Substitutions in a minibinder against an IrrE N-terminal-like domain

The site on the IrrE N-terminal-like domain-containing protein of Nesterenkonia cremea posed a mixed chemical problem. Its strands offered largely nonpolar side chains, while its helices and loops carried many acidic, basic and other polar groups. A binder had to cover the former while compensating the latter for any water it displaced.

Target sequence: MAETCLVSSNGGAFSKVEIDNDVDPAEYADFEKAVAEVDSKLPAVPAGRNPELRIRKLGRHNARGLFAADRNAVAVDVRTSEAYIHEMGHYYDHIVGENASLKQDFRSISRDYAAALKEPDSKRRQYLNTPTEQLARGFEVYAVERLGINNRLVRPEKFDDPDYAPFTQNPELKQRIFAFFDKTFS

Starting design, a helical minibinder of 92 residues: DEEEIVREFMDELFDNIDEIDIEELELFFNVVIIYFYIVGNGGSEEDQKKLFELLLRYKKSKNPEDLMEAKKFAMKVLEEVQEEQEEDEEDQ

Structure prediction before any mutation:
């Protein structure tokens, strides 16, 4: 693997950046520019707790990402349109908020999300109702609507989907999770 | 120890991220985070051991249904831990 380190001097830097050998340099340059814009608006990353970033080809264009809390590492596809912010939501949840989604303070938001969720398939509903994922989806909405992030790393057209509707169609619940983020991550 | 075995399994899957359905992997990481949380936040020894054994069953079988069973149990224990936290705060 080719390896490039983003130093902390740019205000949101990762402790380490690994770039897979099959990543197109032009795609990475575009991704890096978009990430820098996003990071300038995200809550500050605490010194000494910077995550690792791993840039890979993770399959298709709608490719996902993953956050590994034990390794403090974000893995995303270079072509992602929304996975970076989602996985950074997990970073803030687990590292900055010390598992904020799992604490009693988040429980009422999680329950109200579940009550508003309109998903008929039981397995998908259980997946969507995992508190860690509810928080990360709320963080995506927060990034766009509260923090003003507006580049190719967000897809606000998805906010009409059932996964996001509990927040985007319920202003009271949305404001509660925004207040939760302001308190916990700022 | 049991926590280290779970960490090693998580590292193995993370290093082989392309070999597993990504939604299954996301589910696995969510269950593991809950496991570590209940270990550190007052989950009973019985509950910790049972969740560890369910995670080991998944590791051996690679069957997504075993992972779902682990997730259901993890969520049950998490709710119990959170209820205890709420009761303690009310007594303050």
């Amino acid at each position: 693997m080719a390896e490039t380190c983003l130093v902390s001097s740019n205000g949101g830097a990762f402790s380490k950046v690994e770039i897979d050998n099959d990543v197109d340099p032009a795609e990475y340059a575009d991704f890096e520019k978009a990430v820098a814009e996003v990071d300038s608006k995200l809550p500050a990353v605490p010194a000494g707790r910077n995550p690792e970033l791993r840039i890979r080809k993770l399959g298709r264009h709608n490719a996902r990402g993953l956050f590994a809390a034990d390794r403090n590492a974000v893995a995303v596809d270079v072509r992602t349109s929304e996975a970076y912010i989602h996985e950074m939501g997990h970073y803030y949840d687990h590292i900055v908020g010390e598992n904020a989604s799992l604490k009693q303070d988040f429980r009422s938001i999680s329950r109200d999300y579940a009550a508003a969720l309109k998903e008929p398939d039981s397995k998908r509903r259980q997946y969507l109702n995992t508190p860690t994922e509810q928080l990360a989806r709320g963080f995506e909405v927060y990034a766009v609507e509260r923090l003003g992030i507006n580049n190719r790393l967000v897809r606000p057209e998805k906010f009409d989907d059932p996964d996001y509707a509990p927040f985007t169609q319920n202003p009271e619940l949305k404001q509660r999770i925004f207040a939760f983020f302001d308190k916990t991550f700022s | 120890d049991e926590e280290e075995i779970v960490r090693e399994f998580m590292d193995e899957l993370f290093d082989n991220i392309d070999e597993i359905d990504i939604e299954e992997l996301e589910l696995f990481f969510n269950v593991v985070i809950i496991y570590f949380y209940i270990v550190g936040n007052g989950g009973s020894e019985e509950d910790q051991k049972k969740l560890f054994e369910l995670l080991l069953r998944y590791k051996k079988s690679k069957n997504p249904e075993d992972l779902m069973e682990a997730k259901k149990f993890a969520m049950k224990v998490l709710e119990e831990v959170q209820e205890e936290q709420e009761e303690d705060e009310e007594d303050q």

All structures and binding outcomes described here were computed, and none was measured. Each round applied substitutions to the best design so far and was judged against it. Because substitutions came in groups, explanations involving any one of them are inferences. Residues belong to the binder unless marked as the target's.

1. L25F/I33M/E86D was predicted to be strongly deleterious, and the starting design was kept. F25 and D86 preserved their predecessors' contacts, and M33 reached target A69 as well as H94. Elsewhere, R7 lost its salt bridge to target D70 and F14 parted from target R54 and A73, suggesting that helix 1 sat less well.

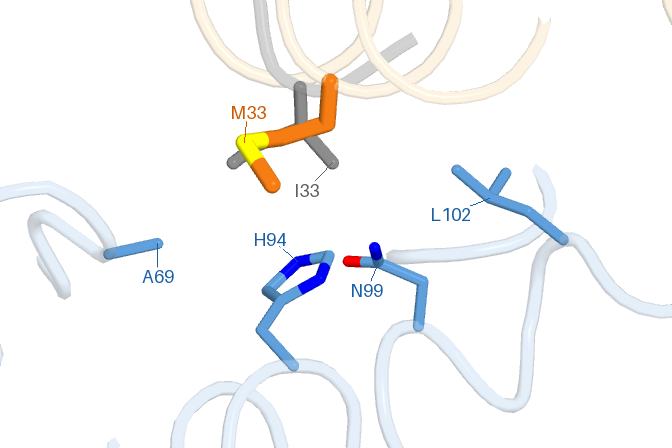
I33M near target A69, H94, N99 and L102, with the old side chain in gray, the new one in orange and target residues in blue. Dashes in these pictures mark polar contacts in a single prediction; the text counts only contacts that most of the models share.

2. With F14W/E26Q/I33Q, the modelled interaction got stronger, and this became the best design so far. The larger W14 ring kept the phenylalanine's contacts and added target V74, while its backbone hydrogen-bonded to target R54. Q26 removed a negative charge near target E87 and bonded to the target backbone at A63 and G65. Q33 exchanged packing against target H94 for contact with target A69 and a hydrogen bond to target N99. Any of these could have contributed.

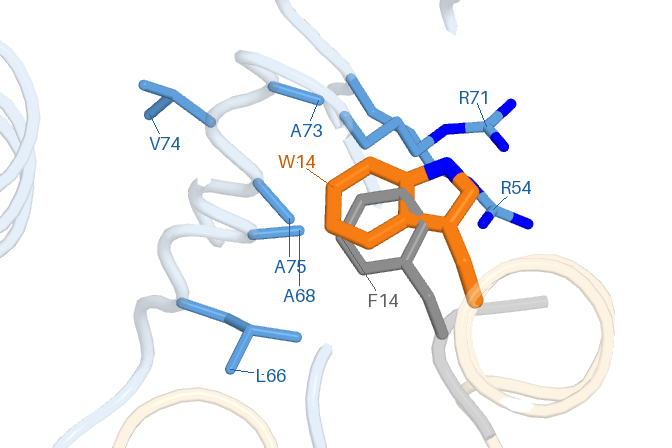
F14W among target R54, L66, A68, R71, A73, V74 and A75.

3. The E79T/Q82R/E89N variant was expected to be a weaker binder and was set aside. T79 gave up a salt bridge to target R107, and R82, although it reached target K103, lacked the glutamine's hydrogen bond to the backbone of target L102. These losses may have outweighed removing the like charge between E89 and target D105.

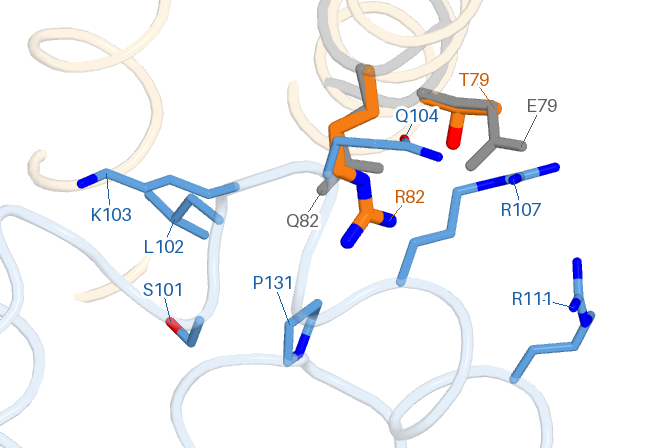
Q82R and E79T near target L102, K103, Q104 and R107.

4. Y37F/E65D/Q82L was predicted to be neutral and was not adopted. F37 retained the tyrosine's packing against target N99, L102 and K103, hinting that the hydroxyl mattered little. L82 lost the bond to target L102, but its backbone bonded to target Q104 and D65 gained a salt bridge to target K123, possibly in compensation.

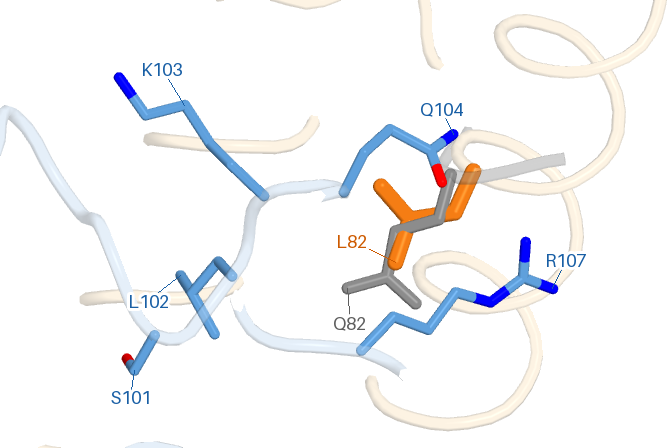
Q82L beside target L102, K103, Q104 and R107.

5. I34T/K72Y/Q85V weakened the modelled interaction and was dropped. The smaller, more polar T34 only grazed target L102, which isoleucine had packed against, and V85 could not replace the glutamine's hydrogen bond to the backbone of target Q104. A new bond from Y72 to target Q126 apparently fell short of making up the difference.

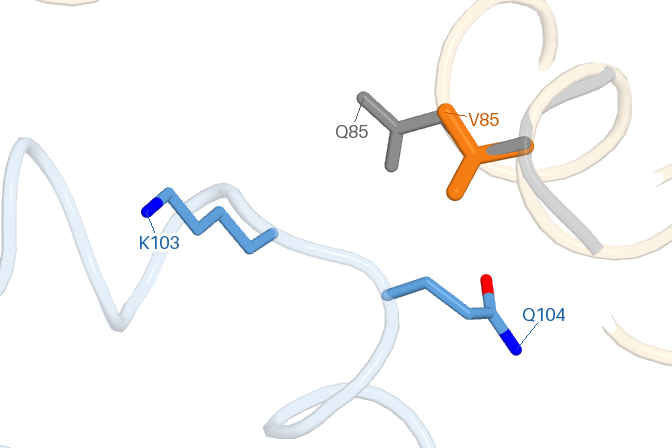
Q85V beside target K103 and Q104.

6. D11V/D18F/Q82I was expected to give a much weaker binder and was discarded. Replacing the aspartates with nonpolar residues removed salt bridges to target R71 and R56, although F18 still lay against the latter. I82 also lost the hydrogen bond to target L102. Since round 4 had tolerated that loss, the missing salt bridges seemed the likelier cause.

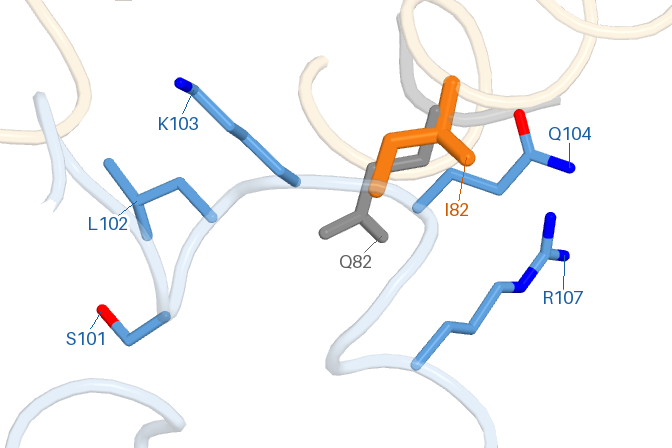
Q82I beside target L102, K103, Q104 and R107.

7. D11S/W14F/D18E made the modelled interaction much weaker and was not retained. S11 lost the salt bridge to target R71, whereas E18 kept the one to target R56. The return to F14 gave up contact with target V74 and the backbone bond to target R54, consistent with a contribution from tryptophan in round 2.

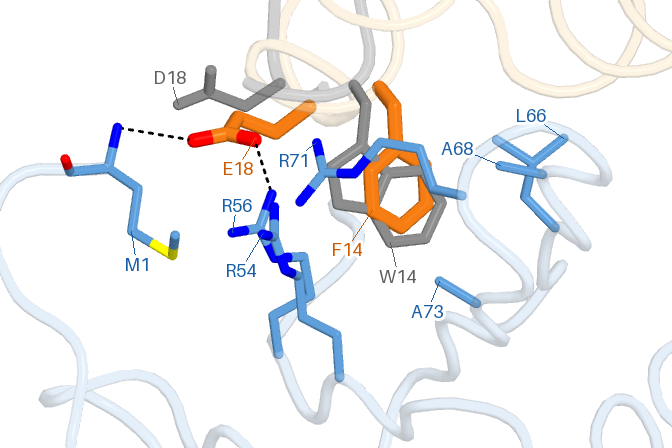
W14F and D18E near target R54, R56, L66, A68, R71 and A73.

8. I22Y/F36M/L78F was predicted to be highly deleterious and was set aside. Y22 lay against target A63 and R64 instead of L66, M36 lost the ring's contact with target D70, and F78 stayed on target L102. W14 also lost its bond to target R54, so accommodating the new rings may have shifted the binder.

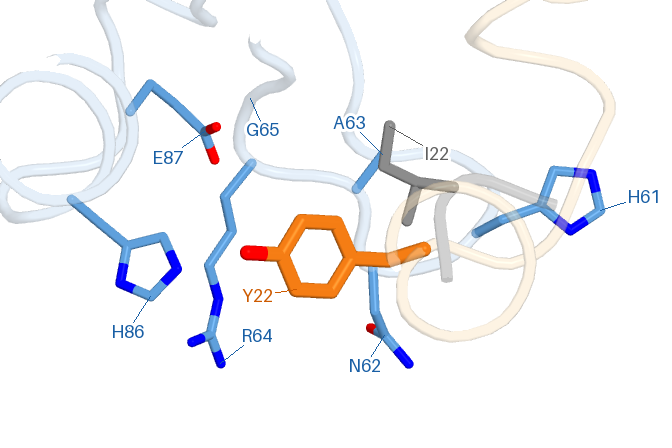
I22Y near target H61, N62, A63, R64 and G65.

9. A much weaker binder was expected from R7W/F29Y/Q33N, which was discarded. W7 forfeited the salt bridge to target D70. The shorter N33 engaged target H94 in place of A69 and N99. Y29 kept its contacts with target L66 and A68 but brought a hydroxyl to a nonpolar patch, a possible further cost.

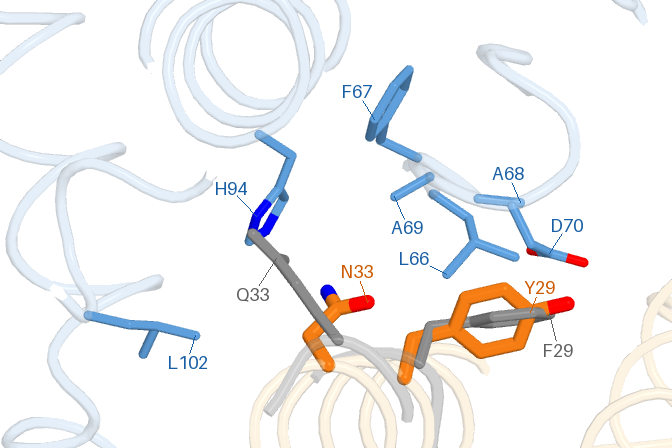
Q33N and F29Y near target L66, F67, A68, A69 and H94.

10. With I17Y/L25F/E89R, the modelled interaction got much weaker, and the group was dropped. Local contacts did not explain this: Y17 added a hydrogen bond to target R56, R89 turned a repulsion with target D105 into a salt bridge, and F25 still met target L66. However, W14 and Q26 lost hydrogen bonds, and L25F had also featured in round 1, hinting that a ring fitted poorly there.

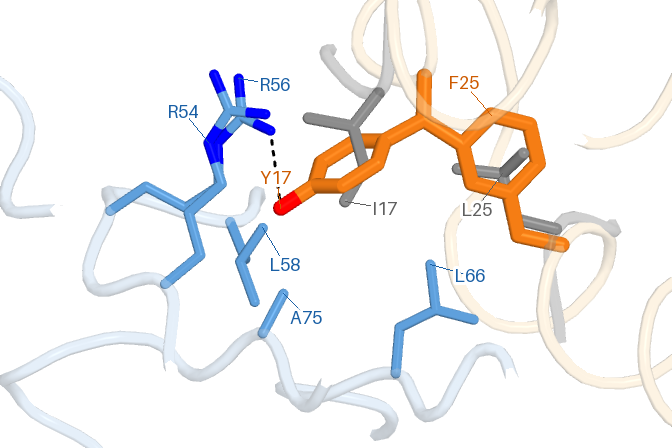
I17Y and L25F near target R54, R56, L58, L66 and A75.

11. D15Y/L25E/M75V left the modelled interaction about unchanged and was not adopted. Position 15 remained at the margin of the interface, and V75 largely withdrew from target P131. Despite its charge, E25 rested against target L66 as leucine had, suggesting that this position tolerated polarity more readily than aromatic bulk.

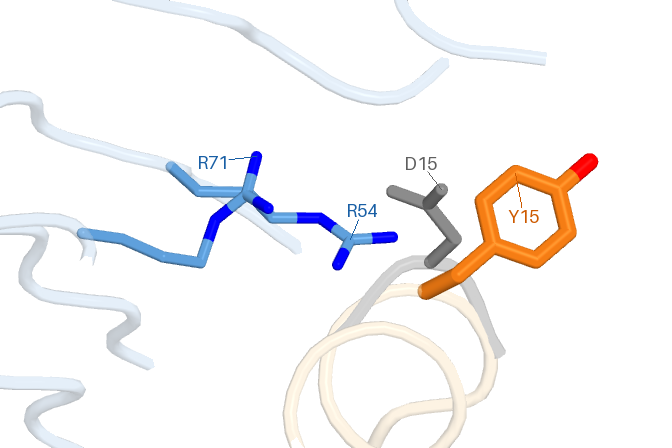
D15Y beside target R54 and R71.

12. F29A/F36Y/L78Y was predicted to be deleterious and was not kept. Y36 and Y78 added hydrogen bonds to their existing partners, target D70 and the backbone of target L102. Truncation to A29, however, removed most of the packing against target L66 and A68, which probably cost more than those bonds returned.

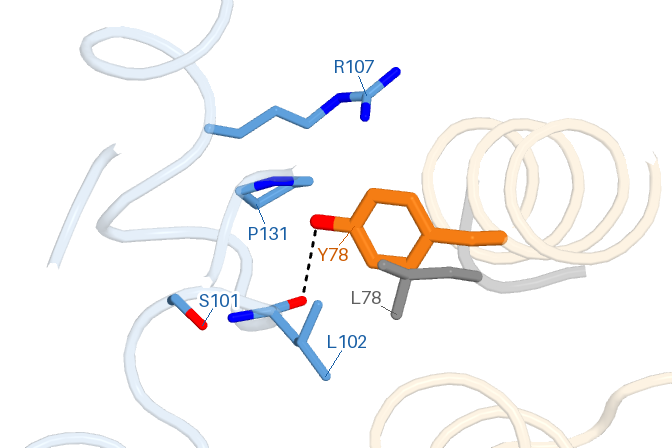
L78Y near target S101, L102, R107 and P131.

13. The N30R/K72S/Q82E variant was expected to be a far weaker binder and was discarded. N30 had contacted target T130 and hydrogen-bonded to target T132 and E133. The longer arginine abandoned this network for the backbone of target F67, suggesting that a short amide fitted better. E82 lost the bond to target L102, while S72 gave up only a glancing contact with target Q126.

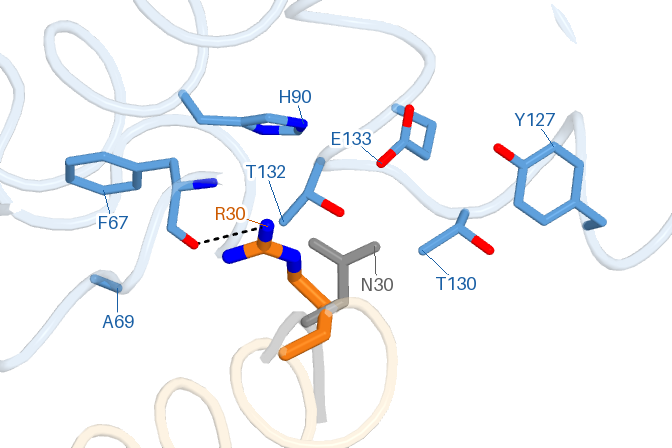
N30R near target F67, T130, T132 and E133.

14. E83Y/E86Q/E89Q was predicted to be neutral, and the best design so far stood. Positions 83 and 86 lost their salt bridges to target R107, while Q89 removed a like charge near target D105. Either these effects cancelled, or charges near the binder's C terminus contributed little.

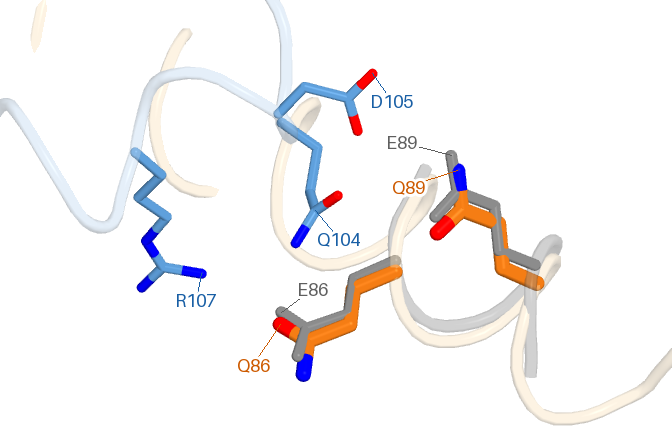
E86Q and E89Q beside target Q104, D105 and R107.

15. M10S/I22P/E69A was predicted to be beneficial and was carried forward. S10 replaced methionine's packing against target D70 and R71 with a hydrogen bond to the former. P22 contacted target G59 instead of L66, and its rigid ring may have suited the early part of helix 2. Position 69 made no lasting contact before or after. Elsewhere, E23 gained a salt bridge to target R124 and contact with target Y127, while Q26 lost its bonds to target G65 and Y127.

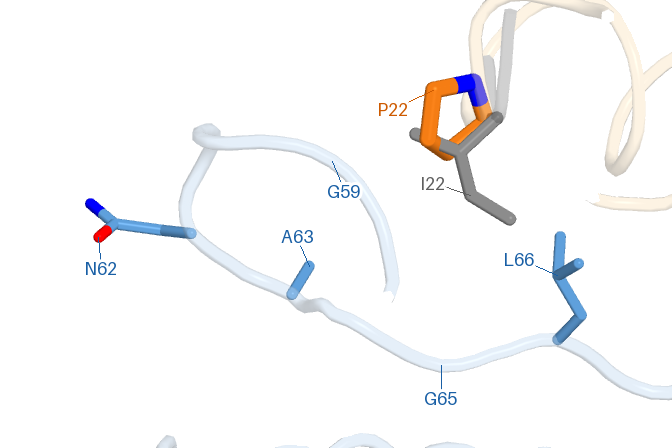
I22P near target G59, N62, A63, G65 and L66.

The best design overall combined F14W/E26Q/I33Q with M10S/I22P/E69A. It was expected to be a stronger binder than the starting design, and its interface was predicted with confidence.

Final sequence: DEEEIVREFSDELWDNIDEIDPEELQLFFNVVQIYFYIVGNGGSEEDQKKLFELLLRYKKSKNPEDLMAAKKFAMKVLEEVQEEQEEDEEDQ

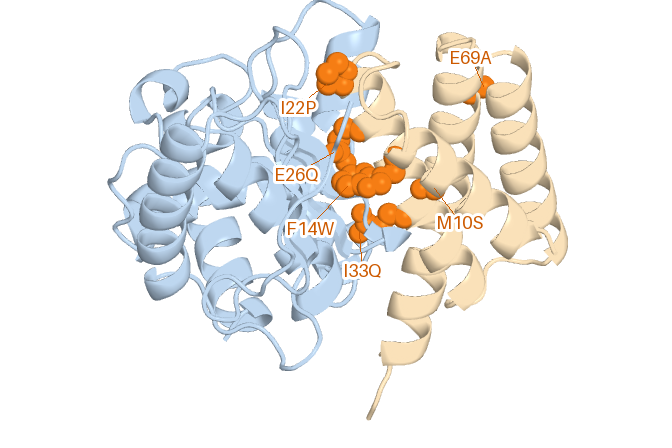
The final complex, with the target in pale blue, the binder in pale orange and side chains that differ from the start as orange spheres.

Taken together, and with no substitution tested alone, the predictions favored nonpolar cover for the target's strands: tryptophan at 14 over target A68, A73, V74 and A75, I17 and L25 on target L66, and F29 on target F67 and A68. I34, L78 and an aromatic ring at 37 covered a second patch around target L102.

Around these patches, they favored acids at 11 and 18 facing target R71 and R56, and neutral amides along helix 2: Q26 toward the target backbone, N30 toward target T132 and E133, and Q33 toward target N99. Serine at 10 and proline at 22 accompanied a further predicted gain, whereas the acids at 83, 86 and 89 appeared jointly replaceable. The predictions disfavored groups that placed aromatic rings at 22, 25 or 78, shrank the nonpolar side chains at 29 or 34, removed the acids at 11 or 18, or changed the reach of the polar side chains at 30 and 33.